Q: The target is a bacterial N-acetyltransferase: MAPGTIRTARETDLPDIVAIYNASIPGRLATADTEPVTVAQRADWFRSFDPSSRPLWVLEEGGEVRAWLSLRSFYGRPAYHRTVEMAVYVASEYQRRGYAGRLLAHALEAAPGLGIATLLAFVFAHNGPSVDLFMRHGFAGWGRLPRVAELDGVERDLLILGRRL

The starting binder is a nanobody: QVQLVESGGGLVQAGGSLRLSCAASGSTLRDSDVGWYRQAPGKQRELVATIILKDFIRYADSVKGRFTISRDNAKNTVYLQMNSLKPEDTAVYYCRHILVTADAQPIYWGQGTQVTVSS

Where do they meet?

A: The target's site spans a helix carrying Gly128, Val131, Asp132, Met135 and Arg136, a loop through Gly138, and a strand from Ala140 to Arg144, with Ala125 and Leu159 nearby. Numbering is sequential along each chain, with no antibody scheme. All structures and outcomes here are a prediction model's reading of the interface, not laboratory measurements.

Q: What does Asp33→Leu/Arg58→Lys/Ile107→Pro do to the nanobody?

A: This mutant ranks far worse than the start. Originally, Asp33 hydrogen-bonds to the target's Gly141 backbone, Arg58 forms a salt bridge with target Asp132, and Ile107 grazes target Gly138. The mutant cannot be placed reliably, and no single substitution can be blamed.

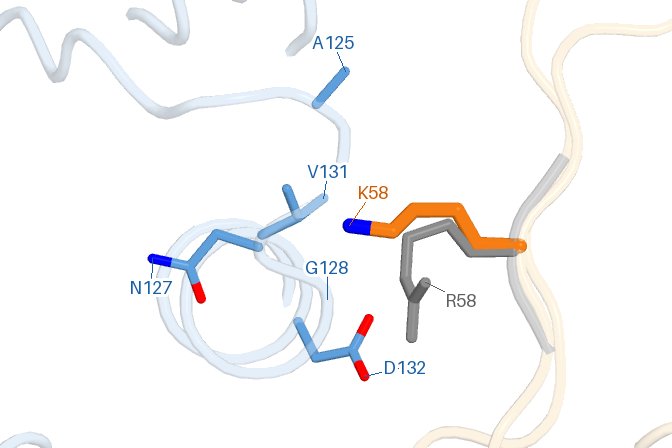
Arg58→Lys is overlaid on the earlier pose, with the old side chain gray, the new one orange, and target residues including Val131 and Asp132 blue. These views use one predicted model apiece and draw its polar contacts as dashes; the description keeps to bonds found in a majority of the models.

Q: And Phe56→Leu, in CDR2?

A: Predicted binding is weaker. Phe56 lies against the target's Ala125, Arg144 and Leu159. The mutant's position is uncertain, but leucine may be too small to cover that patch as a ring does.

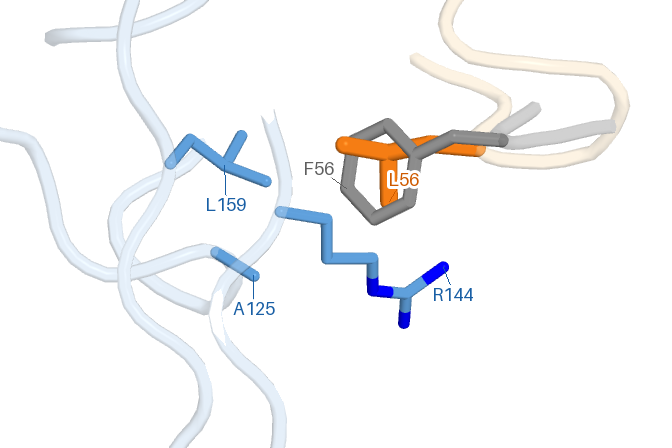
Phe56→Leu is shown beside target Ala125, Arg144 and Leu159.

Q: What about Ile98→Arg, in CDR3?

A: It ranks far worse, so the start remains the working design. Ile98 rests on target Gly138. A long, charged side chain may fit poorly against that loop, though there is no dependable arrangement to inspect.

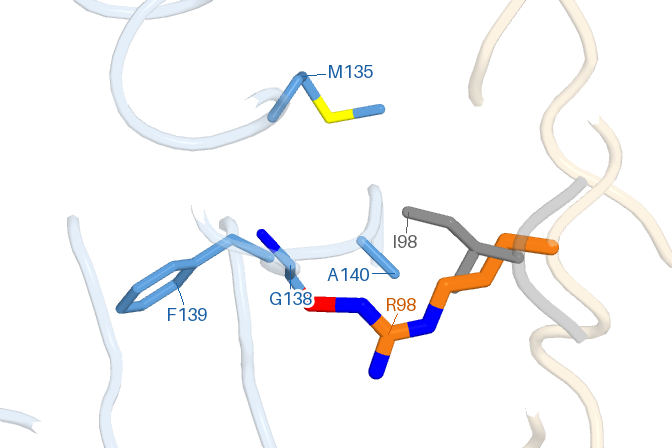
Ile98→Arg appears with target Met135, Gly138 and Ala140.

Q: How does Arg58→Met fare?

A: It is predicted to strengthen binding and becomes the working design. Methionine keeps arginine's packing against target Gly128 and Val131 while giving up the salt bridge to Asp132. In the binder's framework, Tyr37 now hydrogen-bonds to that aspartate and touches target Arg136, which also bonds to the backbone of binder Arg45. Nonpolar packing apparently matters more than charge at position 58.

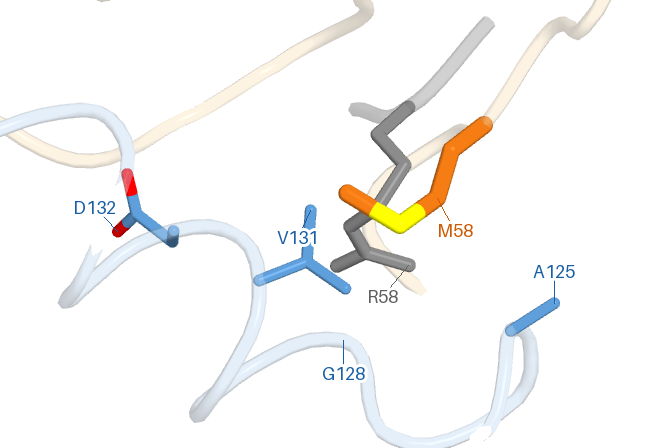
Arg58→Met is shown with target Gly128, Val131 and Asp132.

Q: What does Ile98→Arg do on this background?

A: It ranks worse than the working design. Here Ile98 contacts target Met135, whereas arginine lies against Gly138 and bonds to its backbone. Despite some new contacts elsewhere, binder Gln105 loses its hydrogen bonds to target Gly138, Trp142 and Gly162, which may outweigh the gains.

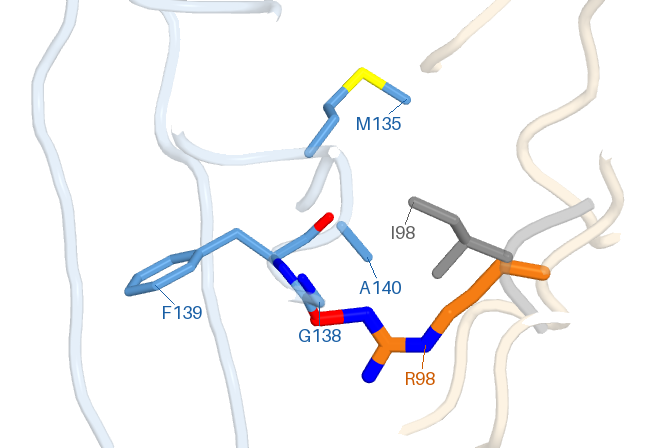
Ile98→Arg is drawn near target Met135, Gly138 and Phe139.

Q: And Asp33→Val, in CDR1?

A: This is expected to be a much weaker binder. Asp33 touches target Met135 and hydrogen-bonds to the Gly141 backbone. Valine's side chain cannot make that bond, a plausible reason why no convincing complex emerges.

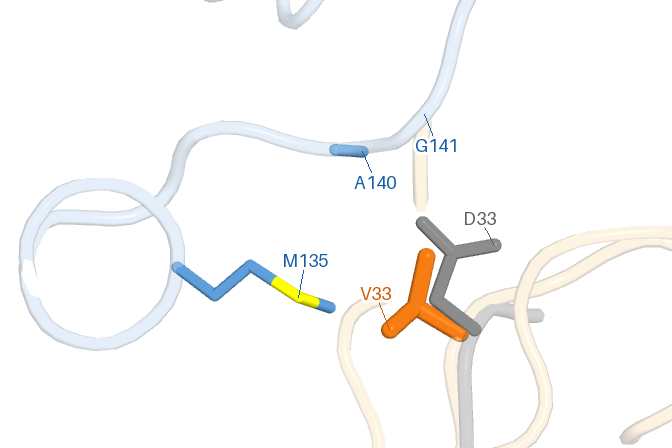
Asp33→Val is overlaid on the earlier pose beside target Met135, Ala140 and Gly141.

Q: What about Asp33→Ser/Leu53→Phe/Ala102→Pro?

A: Predicted binding is far weaker. In the working design, Asp33 bonds to the target strand, Leu53 lies along it from Gly141 to Arg144, and Ala102 has no lasting contact. The mutant's placement is unresolved, and the effects cannot be separated.

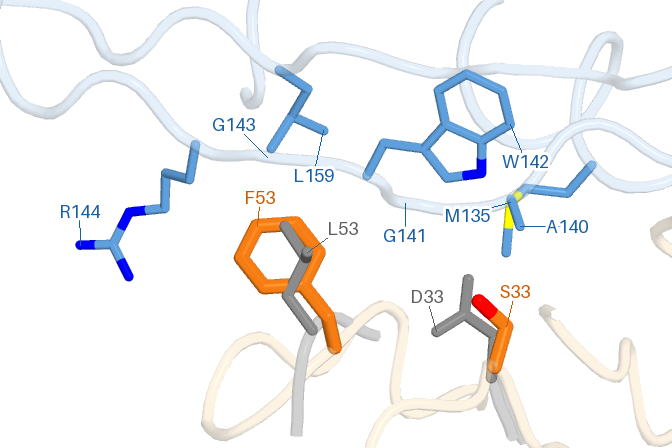
Leu53→Phe and Asp33→Ser appear along the target strand from Ala140 to Arg144.

Q: How does Phe56→Trp/Arg96→His/Leu99→Asp compare?

A: It ranks better, and all three substitutions are carried forward. Trp56 covers target Ala125, Arg144 and Leu159, as phenylalanine does, with a broader ring. His96 packs against target Met135 and bonds to its backbone, where Arg96 only brushes it. Position 99 makes no consistent contact either way. Binder Tyr37 also shifts its hydrogen bonding to the backbones of target Asp132 and Arg136. Either new ring could contribute, but neither is tested alone.

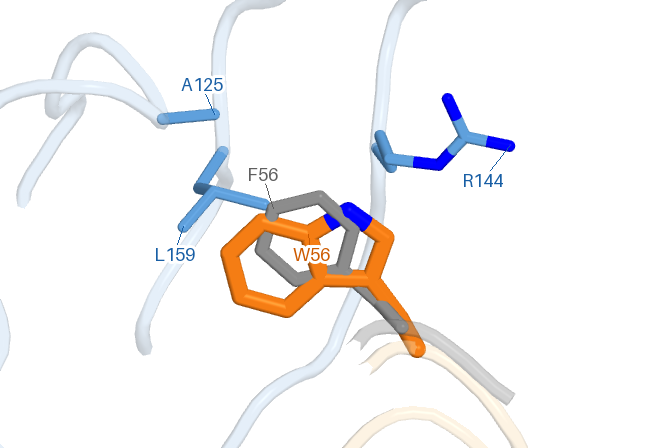
Phe56→Trp is shown against target Ala125, Arg144 and Leu159.

Q: What happens with Leu53→Ile?

A: It is expected to hurt. Isoleucine keeps leucine's contacts with target Gly141, Gly143 and Arg144 but loses Trp142. The two are the same size, so branching closer to the backbone probably spoils the fit.

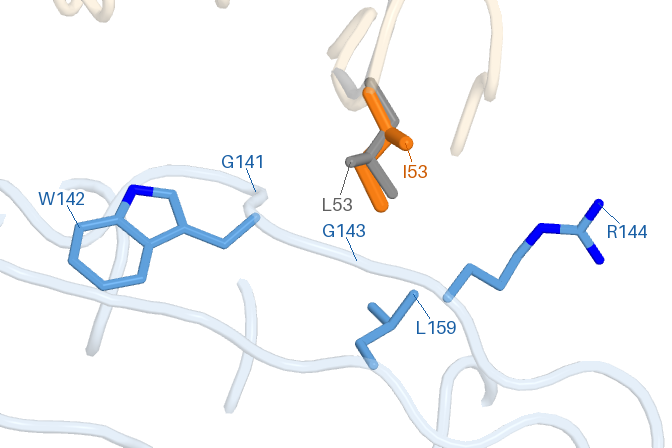
Leu53→Ile appears beside target Gly141, Trp142, Gly143 and Arg144.

Q: And Ile52→Val?

A: The mutant ranks worse. Ile52 reaches target Met135, Gly141 and Leu159, while valine reaches only Met135. Isoleucine's extra carbon seems to help fill the space between helix and strands.

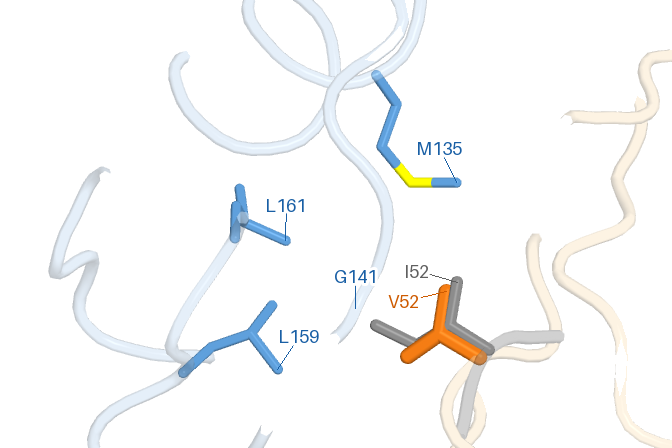
Ile52→Val is drawn with target Met135, Gly141 and Leu159.

Q: What does Asp33→Gln do?

A: It is predicted to weaken binding. Glutamine keeps the contacts with target Ala140 and Gly141, adding packing on Met135 and a bond to the Phe139 backbone, while binder Ile52 loses touch with Gly141. These contacts do not readily explain the result.

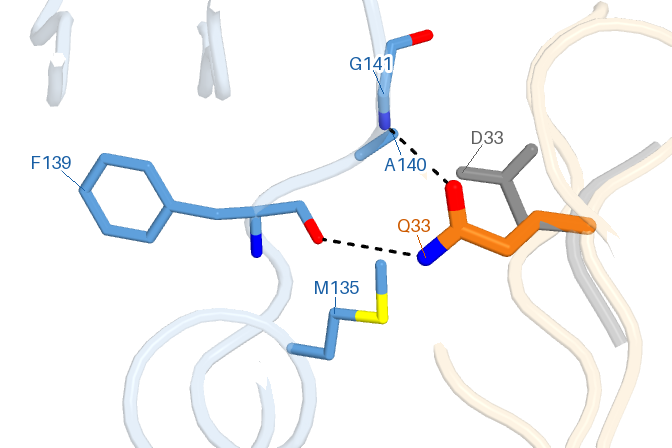
Asp33→Gln is shown with target Met135, Phe139, Ala140 and Gly141.

Q: How about Met58→Gln?

A: It ranks far worse. Met58 sits on target Gly128 and Val131, and with glutamine the binder has no trustworthy placement. The side chains are similar in length, suggesting that a polar amide is ill suited to this nonpolar spot.

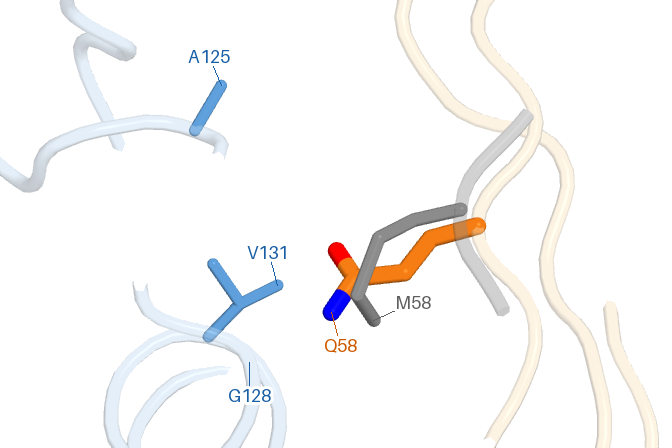
Met58→Gln appears near target Ala125, Gly128 and Val131.

Q: And Ile107→Leu, in CDR3?

A: Predicted binding is stronger, and Leu107 joins the working design. Isoleucine touches target His137 and Gly138, leucine only Gly138, and binder Asp33 loses its packing on target Ala140. Leucine may sit more comfortably, but the contacts leave the gain unexplained.

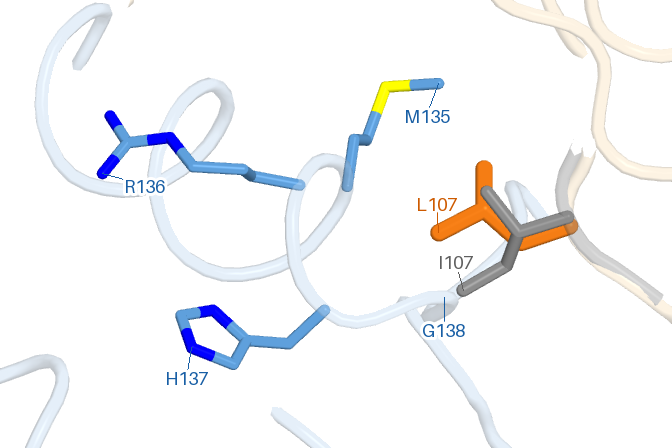
Ile107→Leu is shown beside target Arg136, His137 and Gly138.

Q: With Leu107 in place, what does Met58→Gln do?

A: Again it is expected to weaken binding greatly. Methionine's packing on target Gly128 and Val131 gives way to an uncertain complex, so the preference holds on both backgrounds.

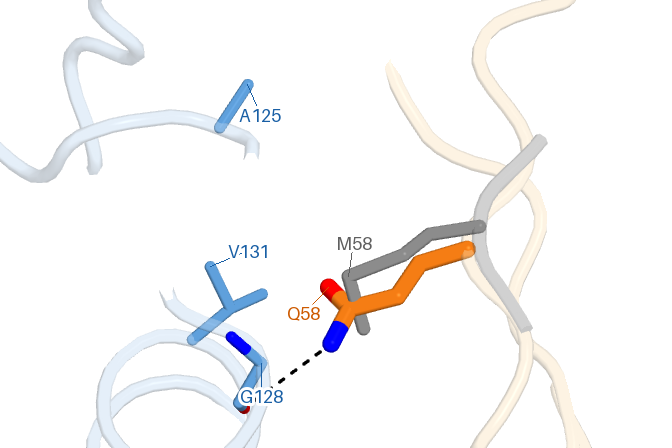
Met58→Gln is drawn against target Ala125, Gly128 and Val131.

Q: What about Leu53→Asp?

A: That ranks far worse. Leucine spans target Gly141 to Arg144, but aspartate touches only Gly143 and forms no salt bridge with Arg144. Binder Asp33 and Ile52 gain some packing, yet the lost coverage and the cost of partly burying a charge probably dominate.

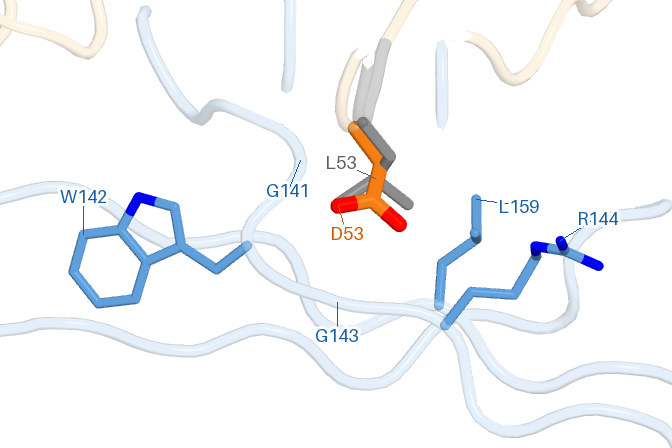
Leu53→Asp appears along target Gly141 to Arg144.

Q: How does Ile52→Gln/Leu53→Glu/Val100→Leu fare?

A: It is expected to be a far weaker binder. Ile52 and Leu53 normally cover target Met135 and the strand, while Val100 only skims target Ala140. No clear binding arrangement remains. Making the hydrophobic pair polar is a likely cause, though it is not isolated.

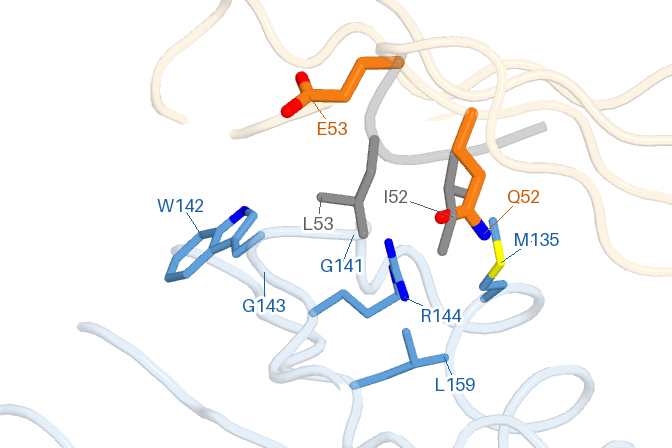
Leu53→Glu and Ile52→Gln are overlaid on the earlier pose near target Met135, Trp142 and Leu159.

Q: And Leu53→Asn?

A: Predicted binding is much weaker. Asparagine hydrogen-bonds to the backbones of target Gly141 and Trp142, but of leucine's packing it keeps only Gly143, and binder Met58 loses target Gly128. The new bonds apparently cannot replace a well-fitted hydrophobic side chain.

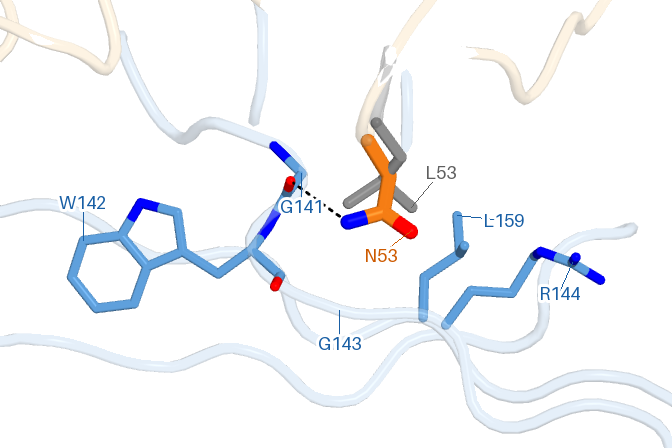
Leu53→Asn is shown with target Gly141, Trp142 and Gly143.

Q: Which design ranks best overall?

A: The one carrying Phe56→Trp/Arg58→Met/Arg96→His/Leu99→Asp/Ile107→Leu. It ranks far better than the start, and its interface is predicted with confidence.

Its sequence is: QVQLVESGGGLVQAGGSLRLSCAASGSTLRDSDVGWYRQAPGKQRELVATIILKDWIMYADSVKGRFTISRDNAKNTVYLQMNSLKPEDTAVYYCHHIDVTADAQPLYWGQGTQVTVSS

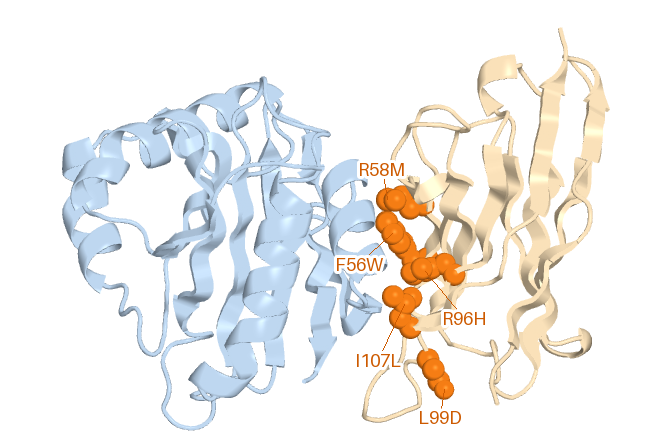
The whole final complex shows the target in pale blue, the binder in pale orange, and side chains differing from the start as orange spheres.

Q: What does this target want from a binder?

A: The predictions favor a closely fitted hydrophobic CDR2: Ile52 against target Met135, Leu53 along the Gly141 to Arg144 strand, an aromatic ring at 56 over Ala125, Arg144 and Leu159, and Met58 on the helix at Gly128 and Val131. The target's glycines leave backbone exposed, which may be why side-chain shape matters so much.

Around that core, they favor hydrogen bonds to the target backbone, from binder Asp33 to Gly141, Tyr37 and His96 to the helix, and Gln105 to Gly138 and Gly162. Binder Ile98 and Leu107 supply nonpolar cover for the target's Gly138 loop.

They disfavor smaller side chains at binder positions 52 and 56, polar residues or isoleucine at 53, glutamine at 58, arginine at 98, and valine or glutamine in place of Asp33. An added hydrogen bond is not expected to help by itself if it disturbs the packing or bonds already there.